This site poses a problem of mixed chemistry. The target is the flagellar export chaperone FlgN from Treponema, possibly one domain of it, and the binder is a nanobody. The surface to be gripped is helical, and acidic, basic and amide side chains crowd it, with only a few greasy patches between them. A binder must pair its charges correctly and still find something to bury. All the structures and binding outcomes here are computed predictions, not measurements, so whether any design really binds is unknown.

Target sequence: MEEKISQEELDERVAVLRRLRTLLEQQREKFRQYLKVLELQETKIEAEDSDAIMAHTELEAKIMEGIGSLQKAIVPMQALCRTSGAASYNPAEAVPVEKIQGELSRLQQMVFNQNEKNRELLKIHMTSLRVQIDGFKNPYKGRQSVYAKDATAGTRLQIEV

Starting binder sequence: QVQLVESGGGLVQPGGSLRLSCAASGIDLRSENPGWYRQAPGKQRELVARSYEGDDTIYADSVKGRFTISRDNDKSTVYLQMNSLKPEDTAVYYCNIRSYNRGLSPSDDSWGQGTQVTVSS

Co-folded model of the target and the binder:
């Protein structure tokens, strides 16, 4: 049996659902961009182009930053929808939100799978990439610059994995 | 049930052209991201091209400027126009469909059976 609530309370619940929908739409676009960048990274790994691989890793980090920022707004809005029962009071307004949540769940799984694929491809090409890196590597550039926190040394070592 | 059937492969001389077709049934291409992969003997399957929403596309570096992916959503068909073919393009070419937009029941990518392309003098 549904609880009776005021029209003002109903309007607040609709507003919460619509706000959440907007945030999820933006997040969906970010994940679509991320998956495209990961597929492009696959092509750079296949080409064994270490400079292109590093540049694309930096782009991935920027997209993940945007995803993280949106997630900080999404999580509390999802919690508010849950505790207010907004979906129960407004089923029609909840349908688009639920659809996007399903799409995001699929996109997250596809992103995970593509990251695993890219990791496996890197392992296959590891010998060739290591030879390229060792041929140009300055021994002084090594692990010492990783601990100089103002340098970019830490992030560049991710490509060697 | 989604089914992908490739056609248009064959034997061609270096510098020649081929157009691959992929007939997609059981699916609405408008909400899909069709693509082409290829696999040469003894090598890993590699992404050649993918079409995204809004006419956005990506290409492998090895085929940029020579290959063009396109689609006809009304005919439910994906194409790969391959120009200036090289012996290195010799491979089995696979149609692939990846969906970001299908509802709450995610599924694996759909794959065709493949069509052989051989570039030899």
């Amino acid at each position: 049996m549904e609880e009776k609530i005021s029209q003002e309370e109903l309007d607040e619940r609709v507003a919460v659902l619509r706000r959440l929908r907007t945030l999820l739409e933006q997040q969906r676009e970010k994940f679509r961009q991320y998956l495209k960048v990961l597929e492009l990274q696959e092509t750079k790994i296949e080409a064994e182009d270490s400079d292109a691989i590093m540049a694309h890793t930096e782009l991935e980090a920027k997209i993940m930053e945007g995803i993280g920022s949106l997630q900080k707004a999404i999580v509390p809005m999802q919690a508010l929808c849950r505790t207010s029962g907004a979906a129960s009071y407004n089923p029609a307004e909840a349908v688009p939100v639920e659809k996007i949540q399903g799409e995001l769940s699929r996109l997250q799984q596809m992103v995970f799978n593509q990251n695993e694929k890219n990791r496996e491809l890197l392992k296959i090409h590891m010998t060739s990439l290591r030879v390229q890196i060792d041929g140009f590597k300055n021994p002084y550039k090594g692990r010492q610059s990783v601990y100089a926190k103002d340098a970019t040394a830490g992030t560049r070592l991710q490509i060697e994995v | 049930q989604v089914q992908l059937v490739e056609s248009g492969g064959g034997l061609v001389q270096p510098g020649g052209s081929l157009r691959l077709s992929c007939a997609a049934s059981g699916i609405d291409l408008r909400s899909e991201n069709p693509g082409w992969y290829r696999q040469a003997p003894g090598k890993q399957r590699e992404l050649v091209a993918r079409s995204y929403e809004g006419d956005d596309t990506i290409y492998a570096d090895s085929v940029k400027g020579r290959f063009t992916i396109s689609r006809d959503n009304d005919k439910s068909t994906v194409y790969l126009q391959m120009n200036s073919l090289k012996p290195e393009d010799t491979a089995v070419y696979y149609c692939n469909i990846r969906s970001y937009n299908r509802g709450l029941s995610p599924s694996d990518d759909s794959w065709g059976q493949g069509t052989q392309v051989t570039v030899s003098s």

In the starting model, binder R50 and R98 form salt bridges with target E39, binder E53 pairs with target R32, and binder D56 pairs with target K36. Binder Y52 and Y100 add aromatic surface. This is the first working design.

## Round 1: positions 53 and 101

Problem: Two substitutions arrive together, E to F at position 53 in CDR2 and N to D at position 101 in CDR3. Would this variant bind the target less well than the working design?

Solution: Yes, much less well, by prediction. The working design stands. Its E53 forms a salt bridge with target R32, while N101 only grazes target R32 and E103. The model finds no dependable placement for the variant, so new contacts can't be read. Phenylalanine carries no charge to answer an arginine, which may be part of the trouble, but the pair can't be separated.

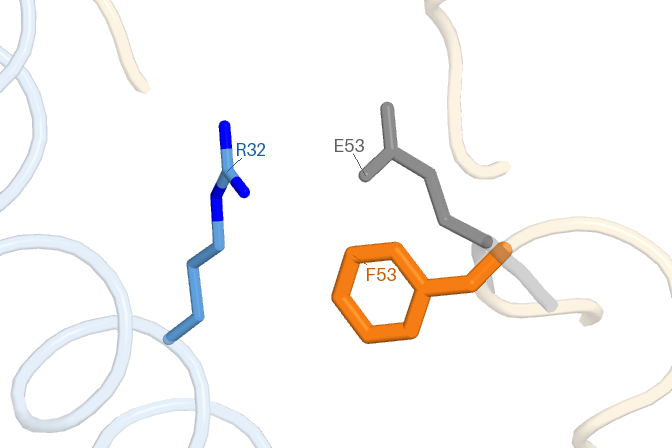
E to F at position 53 beside target R32, with the variant laid onto the earlier design's pose; the old side chain is gray, the new one orange and the target residue blue. In every panel, a dashed line is a polar contact in that particular model; a bond that most other predictions lack is treated as absent in the text.

## Round 2: position 52

Problem: The substitution is Y to K at position 52, in CDR2. Is binding to the target enhanced by it?

Solution: No, it is predicted to be strongly diminished, and the working design is kept. Y52 lies against target K36 and hydrogen-bonds to target E39. With lysine, no trustworthy pose emerges. A likely reason is that lysine gives up the aromatic ring and sets a positive charge near K36, which is positive too.

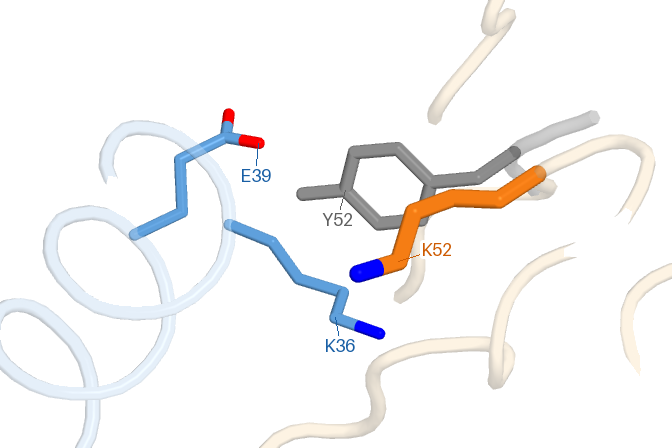
Y to K at position 52 near target K36 and E39, with the variant laid onto the earlier design's pose.

## Round 3: positions 98 and 100

Problem: Both substitutions fall in CDR3: R to I at position 98 and Y to K at position 100. Rate the pair as positive, negative or null for affinity.

Solution: Negative, most likely, and by a wide margin. The working design is unchanged. Its R98 forms a salt bridge with target E39 and hydrogen-bonds to target Q114, and its Y100 rests against target R32, L35, L107 and M110. In the variant, the binder sits differently: I98 has no lasting contact and K100 just brushes target Q109. Isoleucine can't replace arginine's charge, a plausible cause, though the two changes share the result.

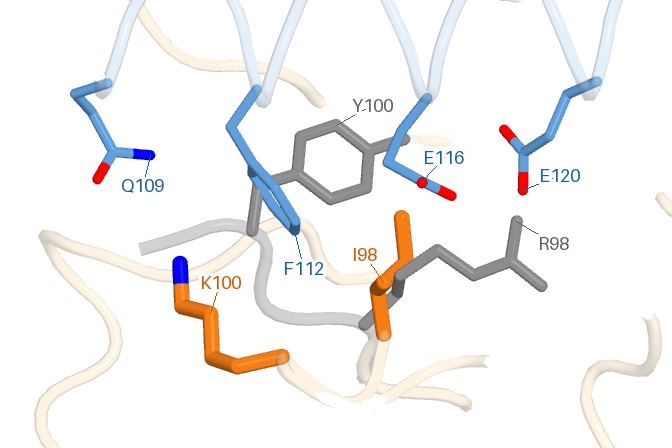
Y to K at position 100 and R to I at position 98, with target Q109, F112, E116 and E120, the old binder laid onto the new pose.

## Round 4: positions 31 and 104

Problem: Now S becomes R at position 31 in CDR1, and L becomes F at position 104 in CDR3. Is this an upgrade over the working design for binding?

Solution: Yes, it's a predicted upgrade, and the variant becomes the working design. Before, S31 has no steady contact and L104 only skims target G102. Afterwards, R31 makes slight contact with target R106, while F104 lies against target N113, Q114 and K117. The whole pose shifts as well. The contacts hint that the larger aromatic side chain matters more, but no round tests either change alone.

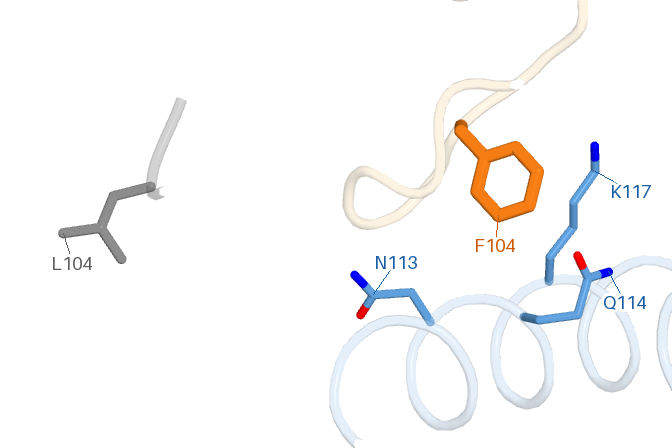
L to F at position 104 near target N113, Q114 and K117, with the old binder laid onto the new pose.

## Round 5: position 58

Problem: The substitution is I to F at position 58, at the end of CDR2. Would you expect it to destabilise the binder–target complex?

Solution: No, complex stability likely stays about the same, and the working design is retained. I58 touches target K36, E39 and L40; F58 keeps K36 and L40. Nearby, D56 trades its contact with target K36 for a salt bridge with target R32, and D61 loses its salt bridge with target K44. Gains and losses seem to offset each other.

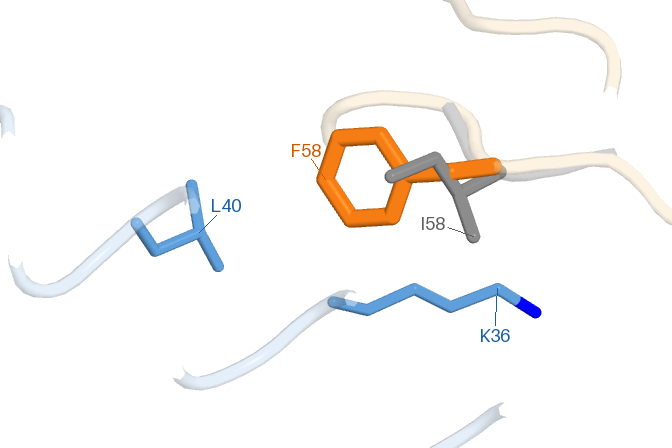
I to F at position 58 beside target K36 and L40, with the old binder laid onto the new pose.

## Round 6: position 58 again

Problem: This time the substitution is I to N at position 58. Would the variant bind the target less well than the working design?

Solution: No, the prediction is that it binds about as well, so nothing is carried forward. N58 still rests on target K36 and L40, and its side chain hydrogen-bonds to the backbone of K36. The contact with target E39 goes, as does the salt bridge between D61 and target K44. The new polar contact may make up for the lost greasy surface.

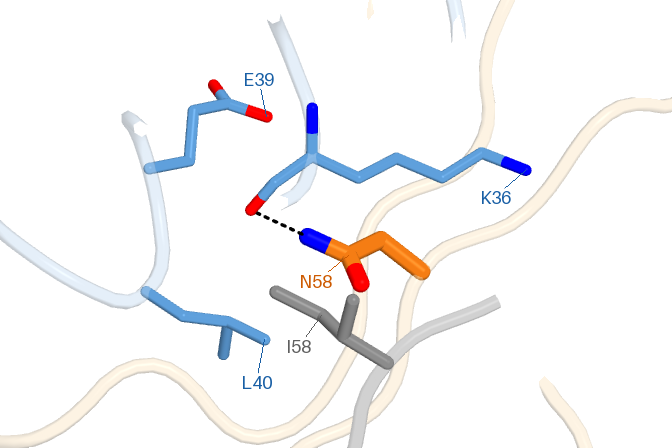
I to N at position 58 near target K36, E39 and L40.

## Round 7: position 107

Problem: The substitution is S to P at position 107, late in CDR3. Is binding to the target enhanced by it?

Solution: Yes, enhanced, according to the model, and this variant becomes the working design. S107 has no steady contact, whereas P107 lies against target N113 and K117. Elsewhere in the loop, Y100 gains contact with target N113 and a hydrogen bond to target Q114, and the backbone of N101 hydrogen-bonds to target Q109. Proline is more rigid than serine and may help hold the loop in a useful shape.

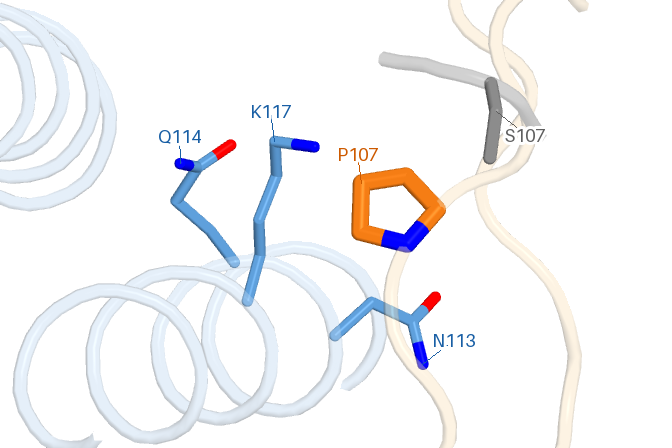
S to P at position 107 with target N113, Q114 and K117, the old binder laid onto the new pose.

## Round 8: position 58, a third time

Problem: The substitution is I to L at position 58. Rate it as positive, negative or null for affinity.

Solution: Null, most likely, and the working design stays. I58 touches target K36 and L40; L58 touches both and adds E39. D56 loses its contact with target K36, while the backbone of T57 gains a hydrogen bond to K36. Isoleucine and leucine are alike in size and greasiness, so a small effect is unsurprising.

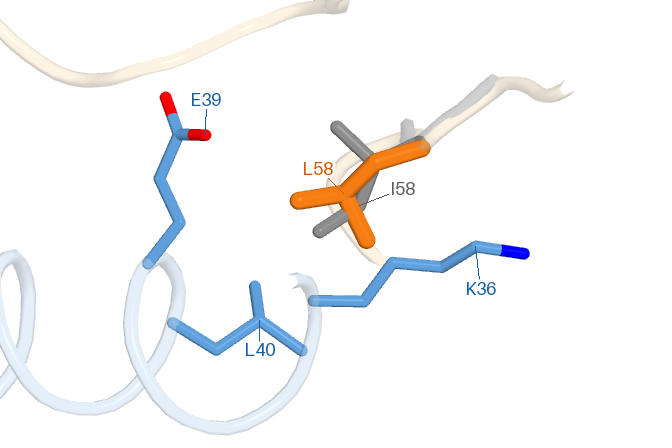
I to L at position 58 near target K36, E39 and L40.

## Round 9: positions 56 and 100

Problem: D becomes Y at position 56 in CDR2, and Y becomes E at position 100 in CDR3. Is the pair an upgrade over the working design for binding?

Solution: No, it's a large predicted downgrade, and it is dropped. D56 has a salt bridge with target K36; Y56 instead meets target R32. Y100 touches target L35, M110 and N113 and hydrogen-bonds to Q114; E100 keeps only M110 and a hydrogen bond to N113. Losing a paired charge and an aromatic ring together probably hurts, but the shares can't be assigned.

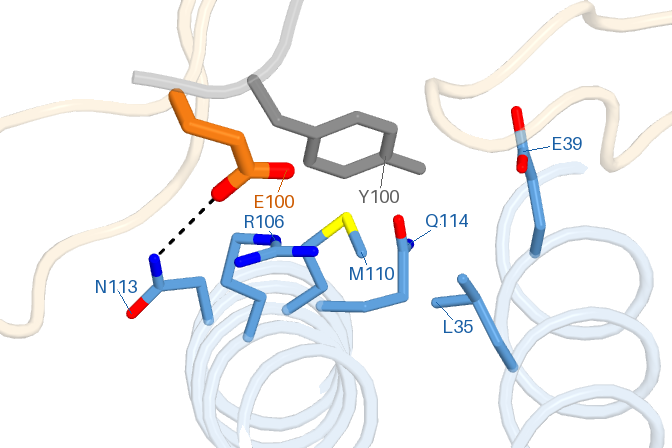
Y to E at position 100 among target L35, E39, R106, M110, N113 and Q114.

## Round 10: positions 58 and 107

Problem: I becomes L at position 58 once more, now alongside P to S at position 107. Would you expect the pair to destabilise the binder–target complex?

Solution: Yes, the complex is likely destabilised, to a plain degree, so the working design remains. L58 keeps target K36 and L40. S107 loses the contacts P107 makes with target N113 and K117, and the backbones of N101 and R102 lose hydrogen bonds to target Q109. As leucine alone changes little in Round 8, the loss most likely traces to removing the proline.

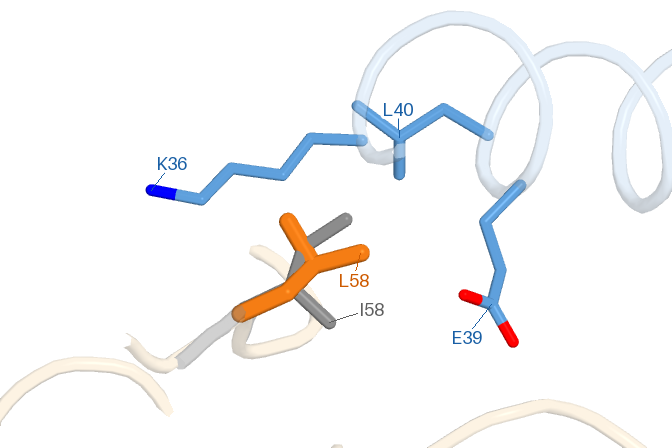
I to L at position 58 with target K36, E39 and L40.

## Round 11: positions 50 and 101

Problem: R becomes H at position 50 in CDR2, and N becomes L at position 101 in CDR3. Would this variant bind the target less well than the working design?

Solution: Yes, far less well, the model predicts, and the working design holds. R50 forms a salt bridge with target E39, and N101 hydrogen-bonds to target N113 through its side chain and to Q109 and N113 through its backbone. The variant yields no reliable pose to compare. Leucine can't make that side-chain hydrogen bond, and histidine is a weaker positive partner; either could contribute.

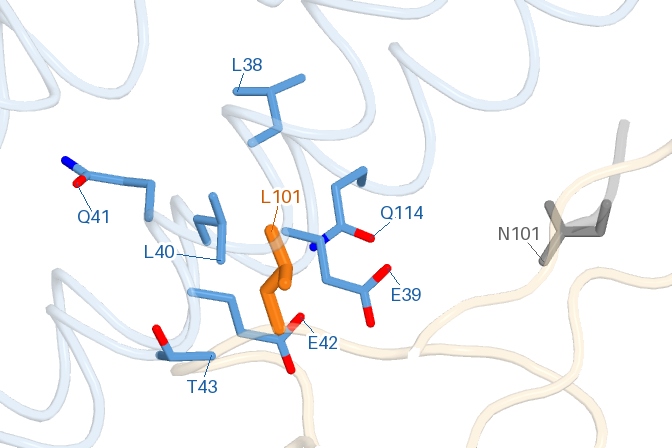
N to L at position 101 in a view that includes target E39, E42, T43 and Q114, with the variant laid onto the earlier design's pose.

## Round 12: position 105

Problem: The substitution is S to G at position 105, in CDR3. Is binding to the target enhanced by it?

Solution: No, it is predicted to be essentially unaltered, and the working design is kept. Position 105 hydrogen-bonds to target N113 through its backbone, and glycine preserves this. The only listed loss is I58's contact with target L40. The serine side chain seems to contribute little.

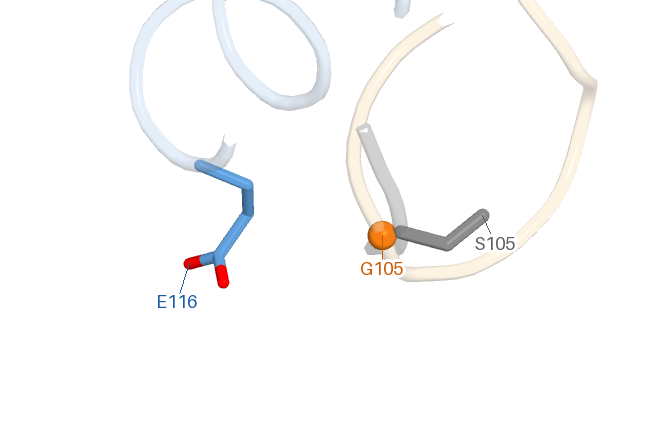
S to G at position 105 near target E116.

## Round 13: positions 104 and 105

Problem: Two neighbours in CDR3 change: F to R at position 104 and S to I at position 105. Rate the pair as positive, negative or null for affinity.

Solution: Negative, most likely, and heavily so; neither change is kept. F104 rests against target F112, a contact R104 lacks. I105 reaches target F112 and E116, but its backbone hydrogen bond to target N113 is gone, as are those from N101 and R102. Swapping an aromatic side chain for a charged one is a plausible cause, though the pair leaves this open.

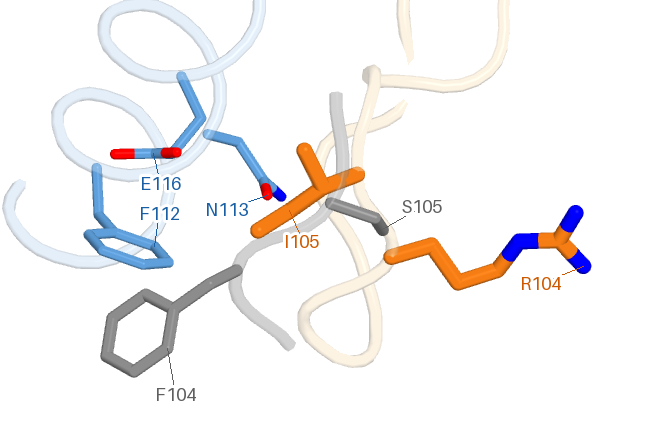
S to I at position 105 and F to R at position 104, with target F112, N113 and E116.

## Round 14: positions 58 and 98

Problem: I becomes D at position 58 in CDR2, and R becomes M at position 98 in CDR3. Is this an upgrade over the working design for binding?

Solution: No, it's a severe downgrade by prediction, and the working design continues. R98 forms salt bridges with target E39 and E42 and hydrogen-bonds to Q114, while I58 touches K36 and L40. No convincing pose is found for the variant. Methionine has no charge to offer the two glutamates, a likely factor, but the effect of D58 remains unknown.

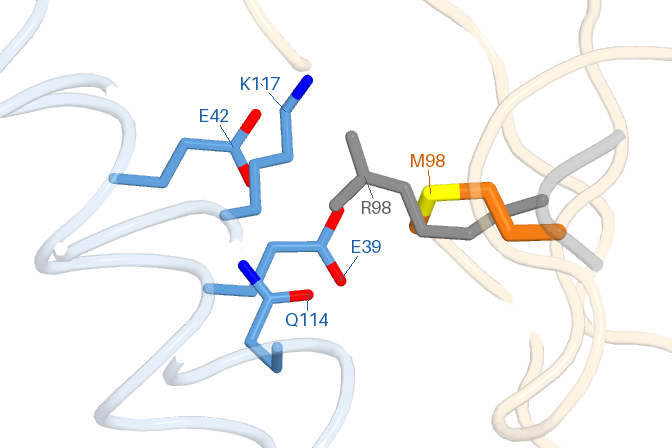
R to M at position 98 near target E39, E42, Q114 and K117, with the variant laid onto the earlier design's pose.

## Round 15: position 98

Problem: The substitution is R to Y at position 98, on its own. Would you expect it to destabilise the binder–target complex?

Solution: Yes, the complex is likely destabilised, and strongly. The working design stays. The same salt bridges to target E39 and E42 are at stake, and again the model can't place the variant with confidence. Tyrosine offers size and an aromatic ring but no positive charge, which is probably what the site misses.

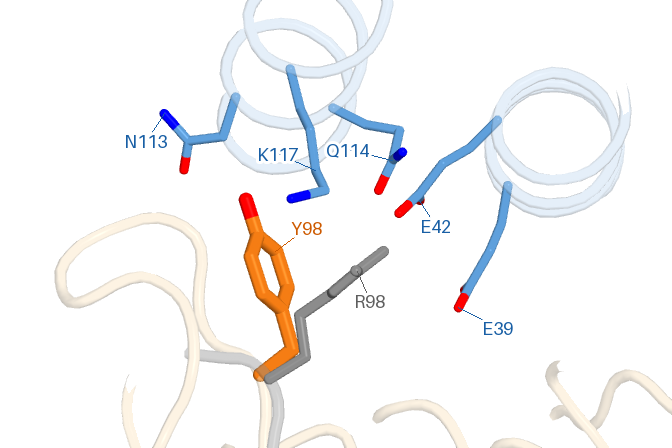
R to Y at position 98 near target E39, E42, N113, Q114 and K117, with the variant laid onto the earlier design's pose.

## Round 16: position 53

Problem: The substitution is E to T at position 53, in CDR2. Would the variant bind the target less well than the working design?

Solution: Yes, much less well, the prediction says, and it is not adopted. In the working design, E53 forms a salt bridge with target R106 and also touches M110. T53 instead hydrogen-bonds to target N113, in a changed pose. Threonine is polar but uncharged, so the lost pairing with arginine is the likeliest reason.

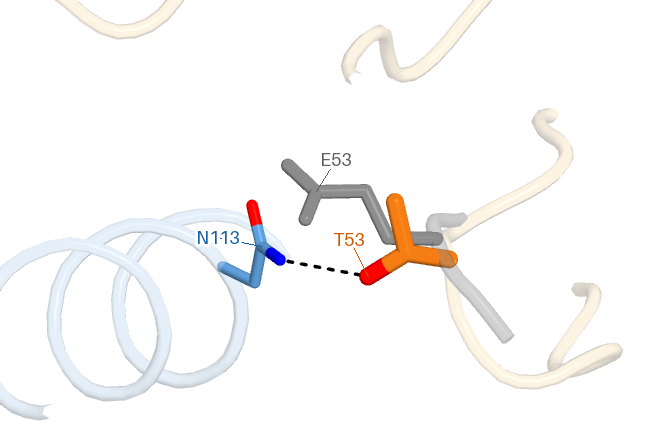
E to T at position 53 near target N113, with the old binder laid onto the new pose.

## Where the working design ends up

The best design overall is the one from Round 7, which carries S to R at position 31, L to F at position 104 and S to P at position 107. It is predicted to bind far better than the start.

Final binder sequence: QVQLVESGGGLVQPGGSLRLSCAASGIDLRRENPGWYRQAPGKQRELVARSYEGDDTIYADSVKGRFTISRDNDKSTVYLQMNSLKPEDTAVYYCNIRSYNRGFSPPDDSWGQGTQVTVSS

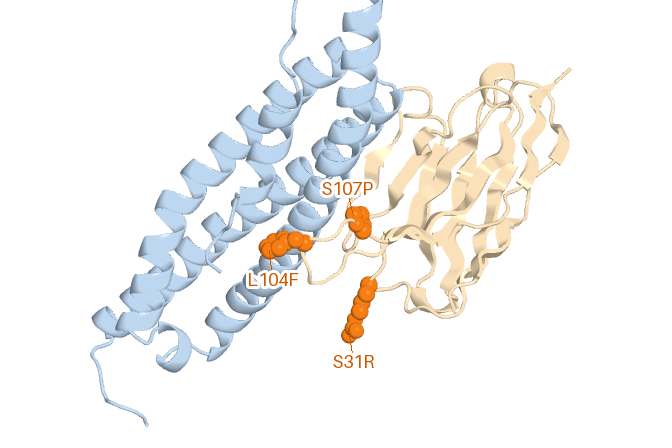
The whole final complex, with the target pale blue, the binder pale orange and the side chains that differ from the start shown as orange spheres.

## What this target wants from a binder

The predictions favor matched charge first. Position 98 needs a positive side chain facing target E39 and E42: isoleucine, methionine and tyrosine all fare far worse there, and tyrosine does so alone. Position 53 needs a negative one facing target arginine; threonine fails alone, phenylalanine in a pair. R50 and D56 also make salt bridges, but their replacements are tested only in pairs, so keeping them is the cautious choice.

Aromatic side chains come next. Lysine fails alone at position 52, and at position 100 both charged replacements lose, each in company. Phenylalanine at 104 appears in a winning pair and is absent from a losing one, which is suggestive rather than settled.

Proline suits position 107, where it helps alone. Position 105 accepts glycine, whose backbone contact survives. Position 58 is forgiving: phenylalanine, asparagine and leucine all do about as well as isoleucine. The roles of R31 and N101 stay unresolved.

Above all, avoid uncharged side chains where a salt bridge faces the target's glutamates or arginines, and avoid trading the tyrosines for charge.